# Helix Packing and Charge at a Repressor Surface: A Substitution Study of a Minibinder

A phenylalanine on a helix of the target is the most distinctive feature of this site: the binder gathers several side chains from two of its helices around it. The target is the TrfB transcriptional repressor protein domain-containing protein from *Ralstonia pseudosolanacearum*, and the binder is a 78-residue minibinder.

Target sequence: MRENAGLGAPFGDKSREIAYLVIVEGYQQTVAASKHKVTRQWVHQVVKRYIEAFADLEGAGLWVTQSFELPNTLVKPLTTFLQKIKGQKNLNKIDAAVDGVIQALSAQSKRLK

Starting binder sequence: NFDDEVRNFGELRALVAGLPRRERRRYERLIDLAEPAARKLARSERSGVRIPRRQRRLGLRIVAVMARVYERLKRRQQ

The two are predicted to dock like this:
């Protein structure tokens, strides 16, 4: 469903339509500018903001702050692991390492049945 | 494979629907653009109709981002 938004919203209706023309339909930025009666520089900024938003989303959601009880013996290994992946810039390495931990947790959880 | 990723958008939206409102809206705004971009790539691959190289490259990048987001959200529920 198309969001209804006026000027001033980061992903308003006009900005979304401009991004759709350029990113999805492949229109040249000058053509999209003419269709919406804005400058090419405006279209460039809209497209840039969407591309940046996708890039930001790629890294977003890696980290969630939550509180929970842990067995005392798990605190140090978990903290060490988390500190190491927080220093890692390669998202693929982070995803692979986290996947390995998830698989180990799943395997041990099944054994406790 | 573009067809598998296109099918996953339905599941991605369902996973996103379970998130807090602010986080959900952030994902939904971008998925609303990414899904039609992915569908255009899938149609191009099926029909052989070429799309411009820059558009294709950007679409592939967007699809890769959505696939990564999908896997993260799927793991959070399991």

The phenylalanine is the target's Phe54. In the starting design, Leu30, Leu33 and Ala34 of binder helix 2 meet it alongside Ile62, Val65 and Met66 of helix 3. Nearby, Leu33 also reaches the target's Ala19, Tyr20, Ile23, Val24 and Tyr50. Around this greasy centre lie charges: the binder's Arg61 and Arg68 face the target's Glu58, Arg68 also faces Asp95, and Lys40 pairs with Glu25.

The structures and outcomes below are all computed; no effect described here has been tested at the bench. Each trial alters the template, the best design so far, and its substitutions are carried forward only if the new design is predicted to be better.

## 1. Leucine 33 to methionine, alanine 34 to proline

The variant with leucine 33 to methionine and alanine 34 to proline looks, by prediction, like a much worse binder than the template. In the template, Leu33 fills the pocket between the target's Tyr20, Val24 and Tyr50, and Ala34 rests on Phe54. In the variant, the model cannot place either new residue reliably. Proline fits poorly inside a helix, which may be the cause, but methionine's share cannot be separated.

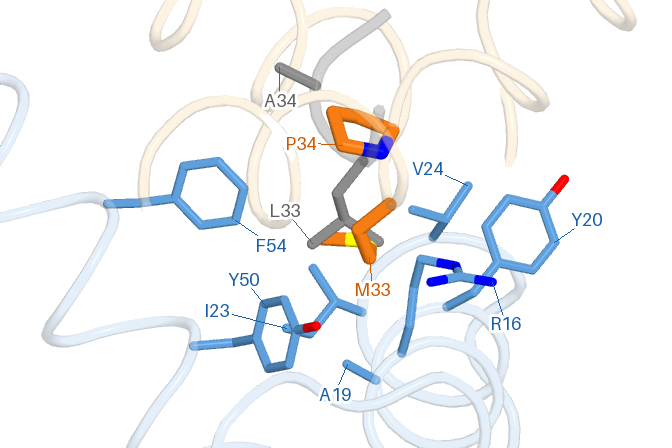
Leucine 33 to methionine and alanine 34 to proline, with the target's Tyr20, Val24, Tyr50 and Phe54 among the residues drawn; old side chains are gray, new ones orange and target residues blue. Only one of the repeated predictions is pictured each time, with dashes for its possible hydrogen bonds; the description keeps to bonds found in a majority of the models.

## 2. Arginine 61 to phenylalanine, arginine 68 to glutamine, tyrosine 70 to alanine

Once arginine 61 to phenylalanine, arginine 68 to glutamine and tyrosine 70 to alanine are adopted, the binder is predicted to bind the target far more loosely. All three sit on helix 3. Arg61 gives up its salt bridge with the target's Glu58, and Phe61 meets Ala55 instead. Arg68 loses its salt bridges with Glu58 and Asp95, leaving Gln68 against Leu62. Residue 70 has no steady contact before or after. The pose also shifts. Losing positive charge opposite acidic residues probably contributes.

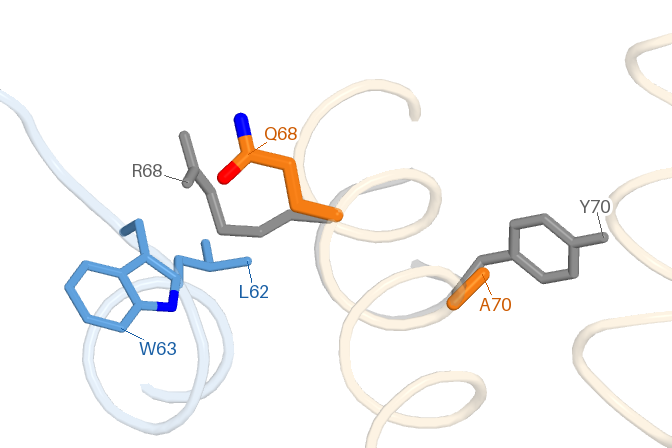
Arginine 68 to glutamine and tyrosine 70 to alanine near the target's Leu62 and Trp63, with the old binder laid onto the new pose.

## 3. Arginine 29 to lysine, proline 36 to valine

Relative to the template, arginine 29 to lysine with proline 36 to valine is predicted to weaken the association with the target. On helix 2, Lys29 keeps the contact with the target's Phe11 and adds a hydrogen bond to that residue's backbone. Val36 still covers Tyr20 and Val24. The visible loss is elsewhere, where Arg61 no longer pairs with Glu58. The contacts at the substituted positions do not explain the result.

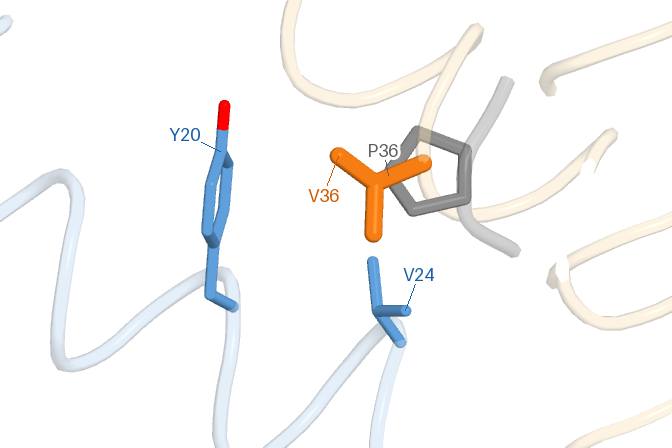
Proline 36 to valine beside the target's Tyr20 and Val24.

## 4. Leucine 33 to tryptophan, leucine 58 to tryptophan, arginine 76 to glutamate

If leucine 33 to tryptophan, leucine 58 to tryptophan and arginine 76 to glutamate are introduced, the predicted verdict for binding is a large impairment. Trp33 keeps all of leucine's contacts and adds Arg16, including a hydrogen bond to its backbone. Trp58, on helix 3, adds the target's Val22 and Val47 to Ile23 and Ile51. Residue 76 has no steady contact in either form. Yet Leu30 leaves Tyr50, and Pro36 leaves Tyr20 and Val24. The added bulk may crowd out these neighbors.

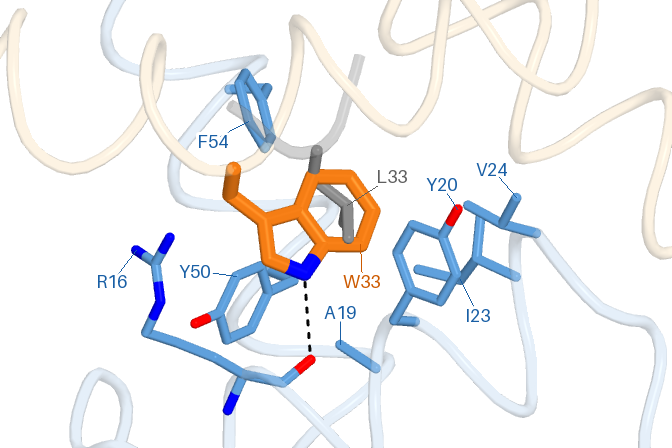
Leucine 33 to tryptophan among target residues including Arg16, Tyr20, Tyr50 and Phe54.

## 5. Isoleucine 31 to alanine, isoleucine 62 to methionine

With isoleucine 31 to alanine and isoleucine 62 to methionine, the binder is expected to bind more tightly, and both substitutions enter the template. Residue 31, on helix 2, has no steady target contact in either form. On helix 3, Met62 keeps the contact with the target's Phe54 and adds Ile23. Lys40 gains a hydrogen bond to the backbone of Val24, while Gln55 loses its own there. Methionine's longer, flexible chain may suit this greasy surface, though the pair is not tested separately.

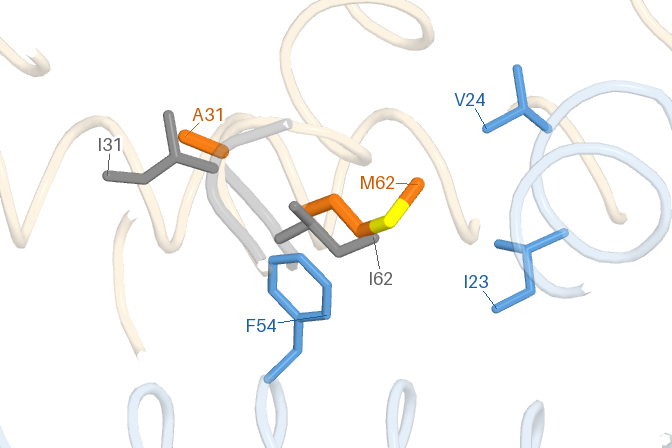
Isoleucine 62 to methionine and isoleucine 31 to alanine near the target's Ile23, Val24 and Phe54.

## 6. Arginine 29 to methionine, leucine 33 to valine, methionine 62 to aspartate

Binding to the target is what is examined for the variant with arginine 29 to methionine, leucine 33 to valine and methionine 62 to aspartate, and the predicted result is a large loss relative to the template. Residue 29 makes only slight contact in both forms. Val33 gains the target's Ile23 but gives up Ala19, Tyr20 and Val24. Asp62 keeps Phe54 and loses Ile23. A negative charge on this greasy surface is a likely burden, as is valine's smaller size.

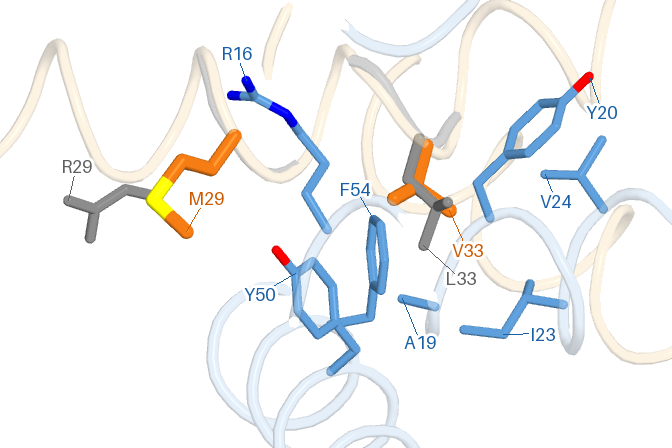
Leucine 33 to valine and arginine 29 to methionine, with the target's Arg16, Tyr20, Ile23 and Tyr50 among the residues drawn.

## 7. Tyrosine 27 to phenylalanine, arginine 72 to lysine

The variant with tyrosine 27 to phenylalanine and arginine 72 to lysine looks, by prediction, like a worse binder than the template. On helix 2, Tyr27 lies against the target's Leu57, which Phe27 only grazes. On helix 3, Lys72 keeps arginine's salt bridge with Asp95 but loses the contact with Leu62. Gln55 regains its hydrogen bond to the backbone of Val24, so the picture is mixed. The thinner contact with the two target leucines may outweigh that gain.

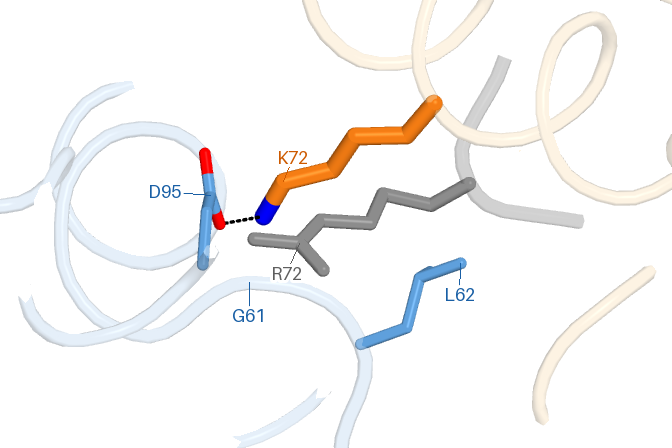
Arginine 72 to lysine near the target's Gly61, Leu62 and Asp95.

## 8. Leucine 33 to tryptophan, methionine 62 to isoleucine, arginine 72 to asparagine

Once leucine 33 to tryptophan, methionine 62 to isoleucine and arginine 72 to asparagine are adopted, the binder is predicted to bind the target more loosely. Trp33 again spreads widely, from the target's Arg16 to Phe54. Ile62 keeps Ile23 and Phe54 and adds Ile51. Asn72 forms hydrogen bonds to the backbone of Glu58 and Ala60 but has no charge to pair with Asp95. The pose shifts, and Pro36 leaves Tyr20. The lost salt bridge may matter, but the three effects are entangled.

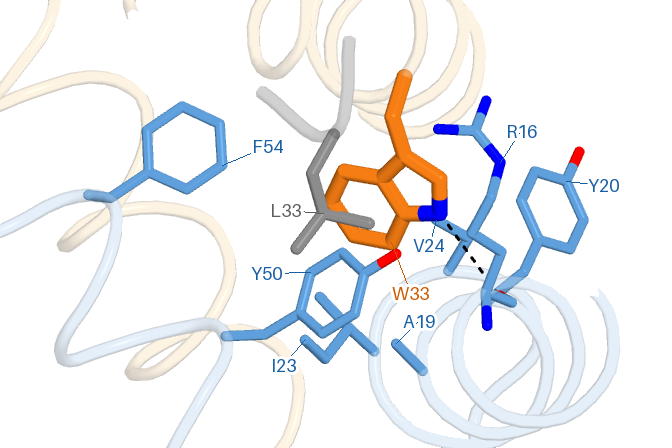
Leucine 33 to tryptophan among target residues including Arg16, Tyr20, Tyr50 and Phe54.

## 9. Leucine 58 to alanine, arginine 68 to lysine

Relative to the template, leucine 58 to alanine with arginine 68 to lysine is not predicted to alter the association with the target appreciably. Leu58 rests on the target's Ile23, which Ala58 only skims. Arg68 makes light contact with Leu62 and Leu91 in the current template, whereas Lys68 forms a salt bridge with Asp95 and a hydrogen bond with Asn92. The new polar contacts may offset the smaller side chain at 58. The template stands.

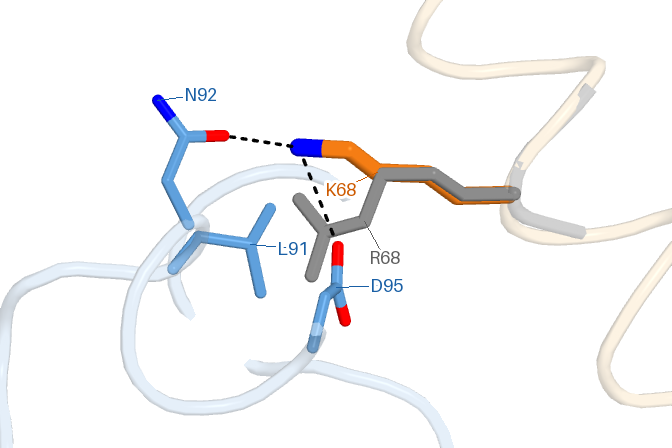
Arginine 68 to lysine near the target's Leu91, Asn92 and Asp95, with the old binder laid onto the new pose.

## 10. Arginine 54 to tyrosine, arginine 68 to lysine

If arginine 54 to tyrosine and arginine 68 to lysine are introduced, the predicted verdict for binding is essentially no change. Residue 54, on helix 3, has no steady target contact as arginine or as tyrosine. Lys68 this time only brushes the target's Glu58 and Leu62. With so little altered at the interface, and the positive charge kept at 68, a near-even outcome is unsurprising.

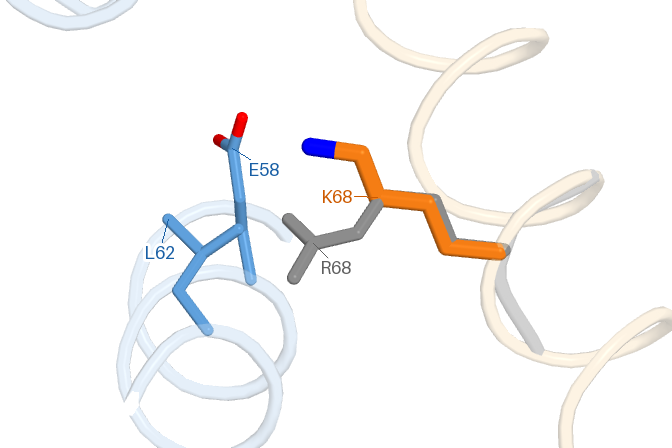
Arginine 68 to lysine near the target's Glu58 and Leu62, with the old binder laid onto the new pose.

## 11. Arginine 29 to methionine, leucine 30 to arginine, valine 69 to phenylalanine

With arginine 29 to methionine, leucine 30 to arginine and valine 69 to phenylalanine, the binder is expected to bind far less tightly. Met29 settles on the target's Phe11 and Tyr50, and Phe69 adds Leu57 to Leu62. Arg30 keeps Ala53, Phe54 and Leu57, with a hydrogen bond to the backbone of Ala53, but loses Tyr50. Arg26 and Tyr27 both leave Leu57. Placing a charge where leucine met a greasy surface is the likeliest problem.

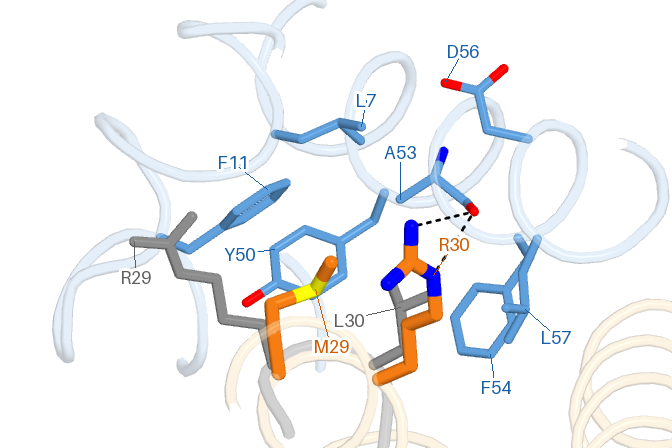
Leucine 30 to arginine and arginine 29 to methionine, with the target's Phe11, Tyr50, Phe54 and Leu57 among the residues drawn.

## 12. Leucine 30 to phenylalanine, leucine 33 to phenylalanine, proline 36 to asparagine

Binding to the target is what is examined for the variant with leucine 30 to phenylalanine, leucine 33 to phenylalanine and proline 36 to asparagine, and the predicted result is a loss relative to the template. Phe30 retains all four of leucine's contacts, Phe33 adds the target's Arg16 and Ile23, and Asn36 adds a hydrogen bond with Tyr20. However, Ala34 leaves Phe54 and Ala37 leaves Val24. The larger rings may push these small residues away.

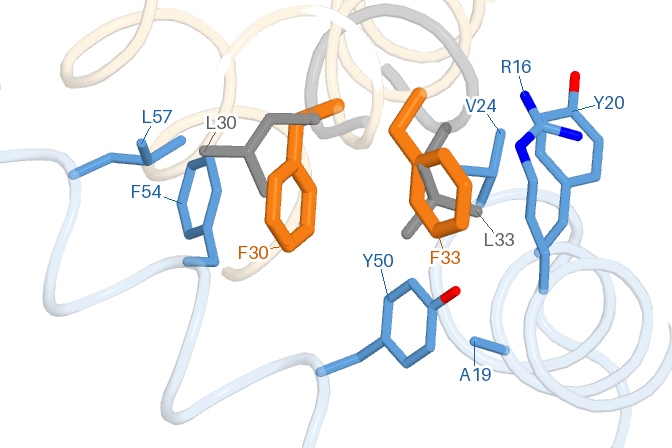
Leucine 33 to phenylalanine and leucine 30 to phenylalanine, with the target's Tyr20, Tyr50, Phe54 and Leu57 among the residues drawn.

## 13. Methionine 62 to leucine, arginine 68 to leucine

The variant with methionine 62 to leucine and arginine 68 to leucine looks, by prediction, like a much worse binder than the template. The binder's Leu62 still meets the target's Phe54 but no longer reaches Ile23. Leu68 has no steady contact, where Arg68 had only light ones. These losses look small for so large an effect. Removing a positive charge from an acidic neighborhood may add to them.

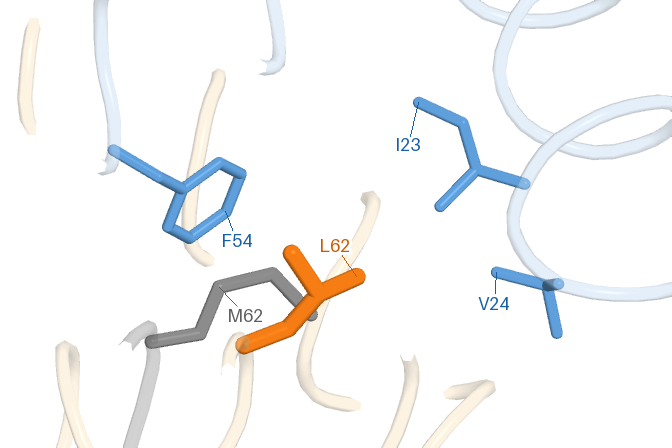
Methionine 62 to leucine near the target's Ile23, Val24 and Phe54.

## 14. Alanine 34 to glycine, arginine 61 to glutamine

Once alanine 34 to glycine and arginine 61 to glutamine are adopted, the binder is predicted to bind the target more loosely. Gly34 loses alanine's contact with the target's Phe54. Gln61 has no steady contact, whereas Arg61 both covers Glu58 and forms a salt bridge with it. Leu30 also leaves Tyr50 and Ala53, although Leu33 gains Phe54. Both substitutions strip away contact, which plausibly explains the loss without dividing it between them.

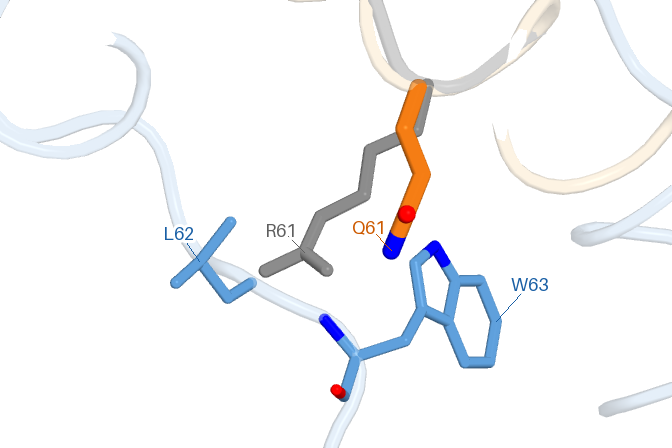
Arginine 61 to glutamine, with the target's Leu62 and Trp63 drawn and the old binder laid onto the new pose.

## 15. Tyrosine 27 to tryptophan, arginine 54 to methionine

Relative to the template, tyrosine 27 to tryptophan with arginine 54 to methionine is predicted to weaken the association with the target. Trp27 stays on the target's Leu57, and residue 54 remains without steady contact. Arg29 gains a salt bridge with Asp13 but comes close to Arg16, which carries the same charge. Arg26 leaves Leu57 and Ala37 leaves Val24. Repulsion between the arginines is possible, but the contacts give no clear explanation.

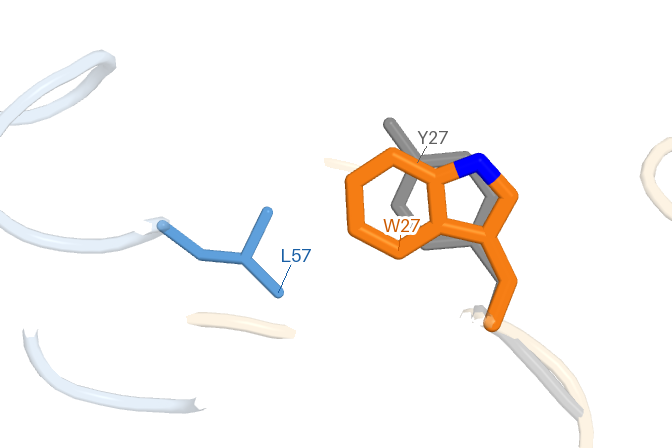
Tyrosine 27 to tryptophan beside the target's Leu57, with the old binder laid onto the new pose.

## 16. Tyrosine 27 to aspartate, leucine 30 to methionine

If tyrosine 27 to aspartate and leucine 30 to methionine are introduced, the predicted verdict for binding is impairment. Asp27 merely grazes the target's Leu57. Met30 keeps every contact of leucine and adds Phe11, and Arg29 gains a salt bridge with Asp13. Against this, Ala34 leaves Phe54 and Ala37 leaves Val24. A charged aspartate is a poor partner for Leu57, which may contribute.

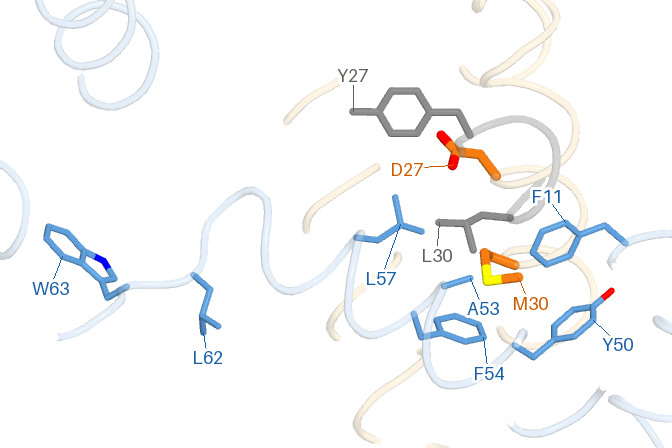
Leucine 30 to methionine and tyrosine 27 to aspartate, with the target's Phe11, Tyr50, Phe54 and Leu57 among the residues drawn.

## 17. Arginine 29 to alanine, glycine 59 to leucine, arginine 61 to tryptophan

With arginine 29 to alanine, glycine 59 to leucine and arginine 61 to tryptophan, the binder is expected to bind more tightly, and all three substitutions join the template. Ala29 rests on the target's Phe11. Leu59, replacing a glycine without steady contact, covers Ile23 and Val24. Trp61 gives up arginine's salt bridge with Glu58 but keeps a hydrogen bond to it and spreads over Ile51, Phe54 and Ala55. The added greasy surface on helix 3 is a plausible reason, though no single substitution can be credited.

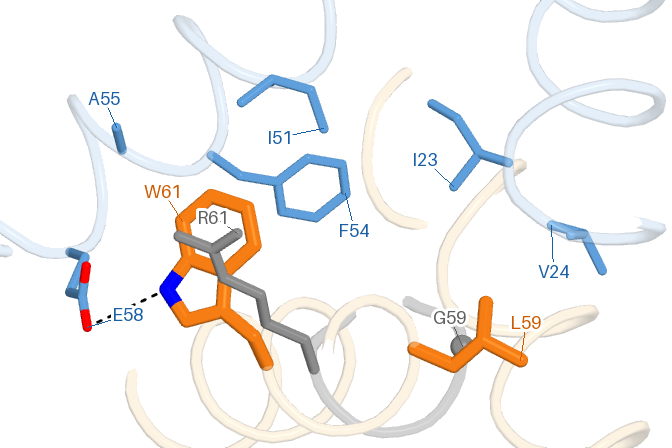
Arginine 61 to tryptophan and glycine 59 to leucine, with the target's Ile23, Val24, Phe54 and Glu58 among the residues drawn.

## 18. Phenylalanine 2 to valine, valine 49 to arginine, tyrosine 70 to alanine

Binding to the target is what is examined for the variant with phenylalanine 2 to valine, valine 49 to arginine and tyrosine 70 to alanine, and the predicted result is near parity with the template. Residues 2 and 49 lie in loops and residue 70 on helix 3. None has a steady target contact before or after, which fits the outcome. The template is kept.

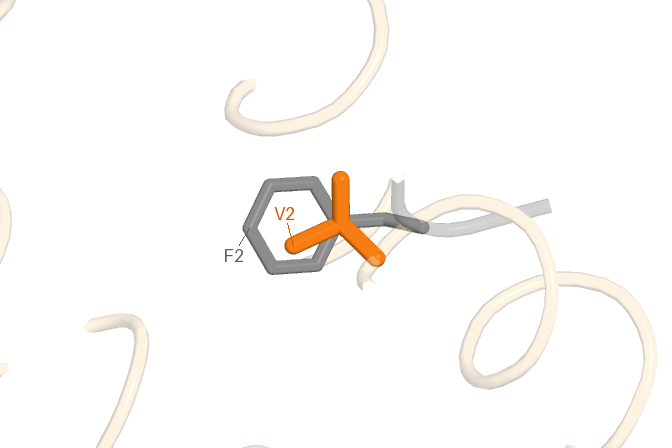
Phenylalanine 2 to valine, with no target residue close enough to be drawn.

## 19. Glutamate 23 to alanine, leucine 58 to glutamate, leucine 59 to arginine

The variant with glutamate 23 to alanine, leucine 58 to glutamate and leucine 59 to arginine looks, by prediction, like a much worse binder than the template. Ala23 loses only slight contacts with the target's Leu62 and Val64. The binder's Glu58 leaves Ile51 and just skims Ile23. Arg59 holds Val24, with a hydrogen bond to its backbone, but loses Ile23. Two charged side chains replacing leucines on a greasy surface probably account for much of the loss.

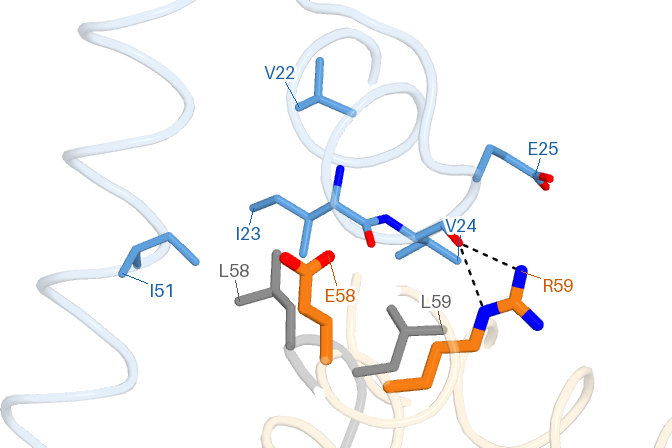
Leucine 59 to arginine and leucine 58 to glutamate, with the target's Ile23, Val24 and Ile51 among the residues drawn.

## The final design and what this target wants

The overall best is the template set in trial 17. It differs from the start by alanine at 29 and 31, leucine at 59, tryptophan at 61 and methionine at 62, and is predicted to bind better than the start.

Final binder sequence: NFDDEVRNFGELRALVAGLPRRERRRYEALADLAEPAARKLARSERSGVRIPRRQRRLLLWMVAVMARVYERLKRRQQ

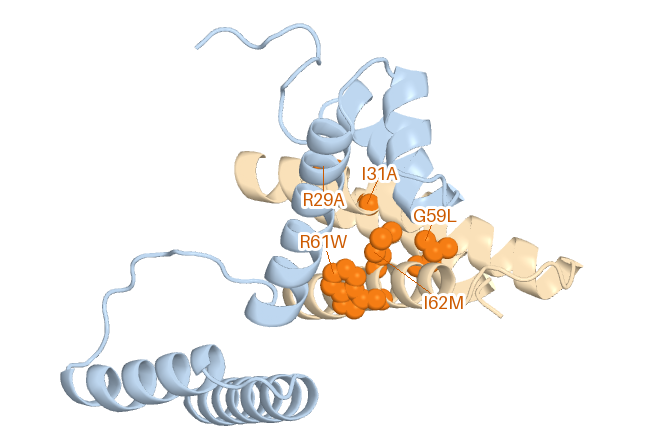
The whole final complex, with the target in pale blue, the binder in pale orange and the side chains that differ from the start as orange spheres.

The predictions favor a greasy core around the target's Phe54, flanked by positive charge. On helix 2, leucine is best kept at 30 and 33: every replacement tried fares worse, including larger ones that gain contacts, though always in company with other substitutions. Tyr27, Ala34 and Pro36 follow the same pattern with the same doubt. Position 29 appears to accept a small alanine.

On helix 3, methionine at 62, leucine at 59 and tryptophan at 61 all arrive in favorable combinations. Tryptophan's success at 61 does not extend to phenylalanine or glutamine in the combinations tried. Leucine at 58 makes useful contacts, yet alanine is tolerated there alongside lysine at 68. Position 68 seems to want a positive charge, since lysine holds level while glutamine and leucine accompany large losses. At 72, arginine is preferred to lysine or asparagine, and it can both pair with the target's Asp95 and cover Leu62. Lys40 and Gln55, which reach Glu25 and the backbone of Val24, are never varied, so their value remains open.

What to avoid, on these predictions, is charge within the greasy core, proline within helix 2, and bulk that displaces neighboring contacts. Positions 2, 49, 54 and 70 touch little and offer little leverage. More contacts alone do not guarantee a better prediction; the side chain must also fit alongside its neighbors.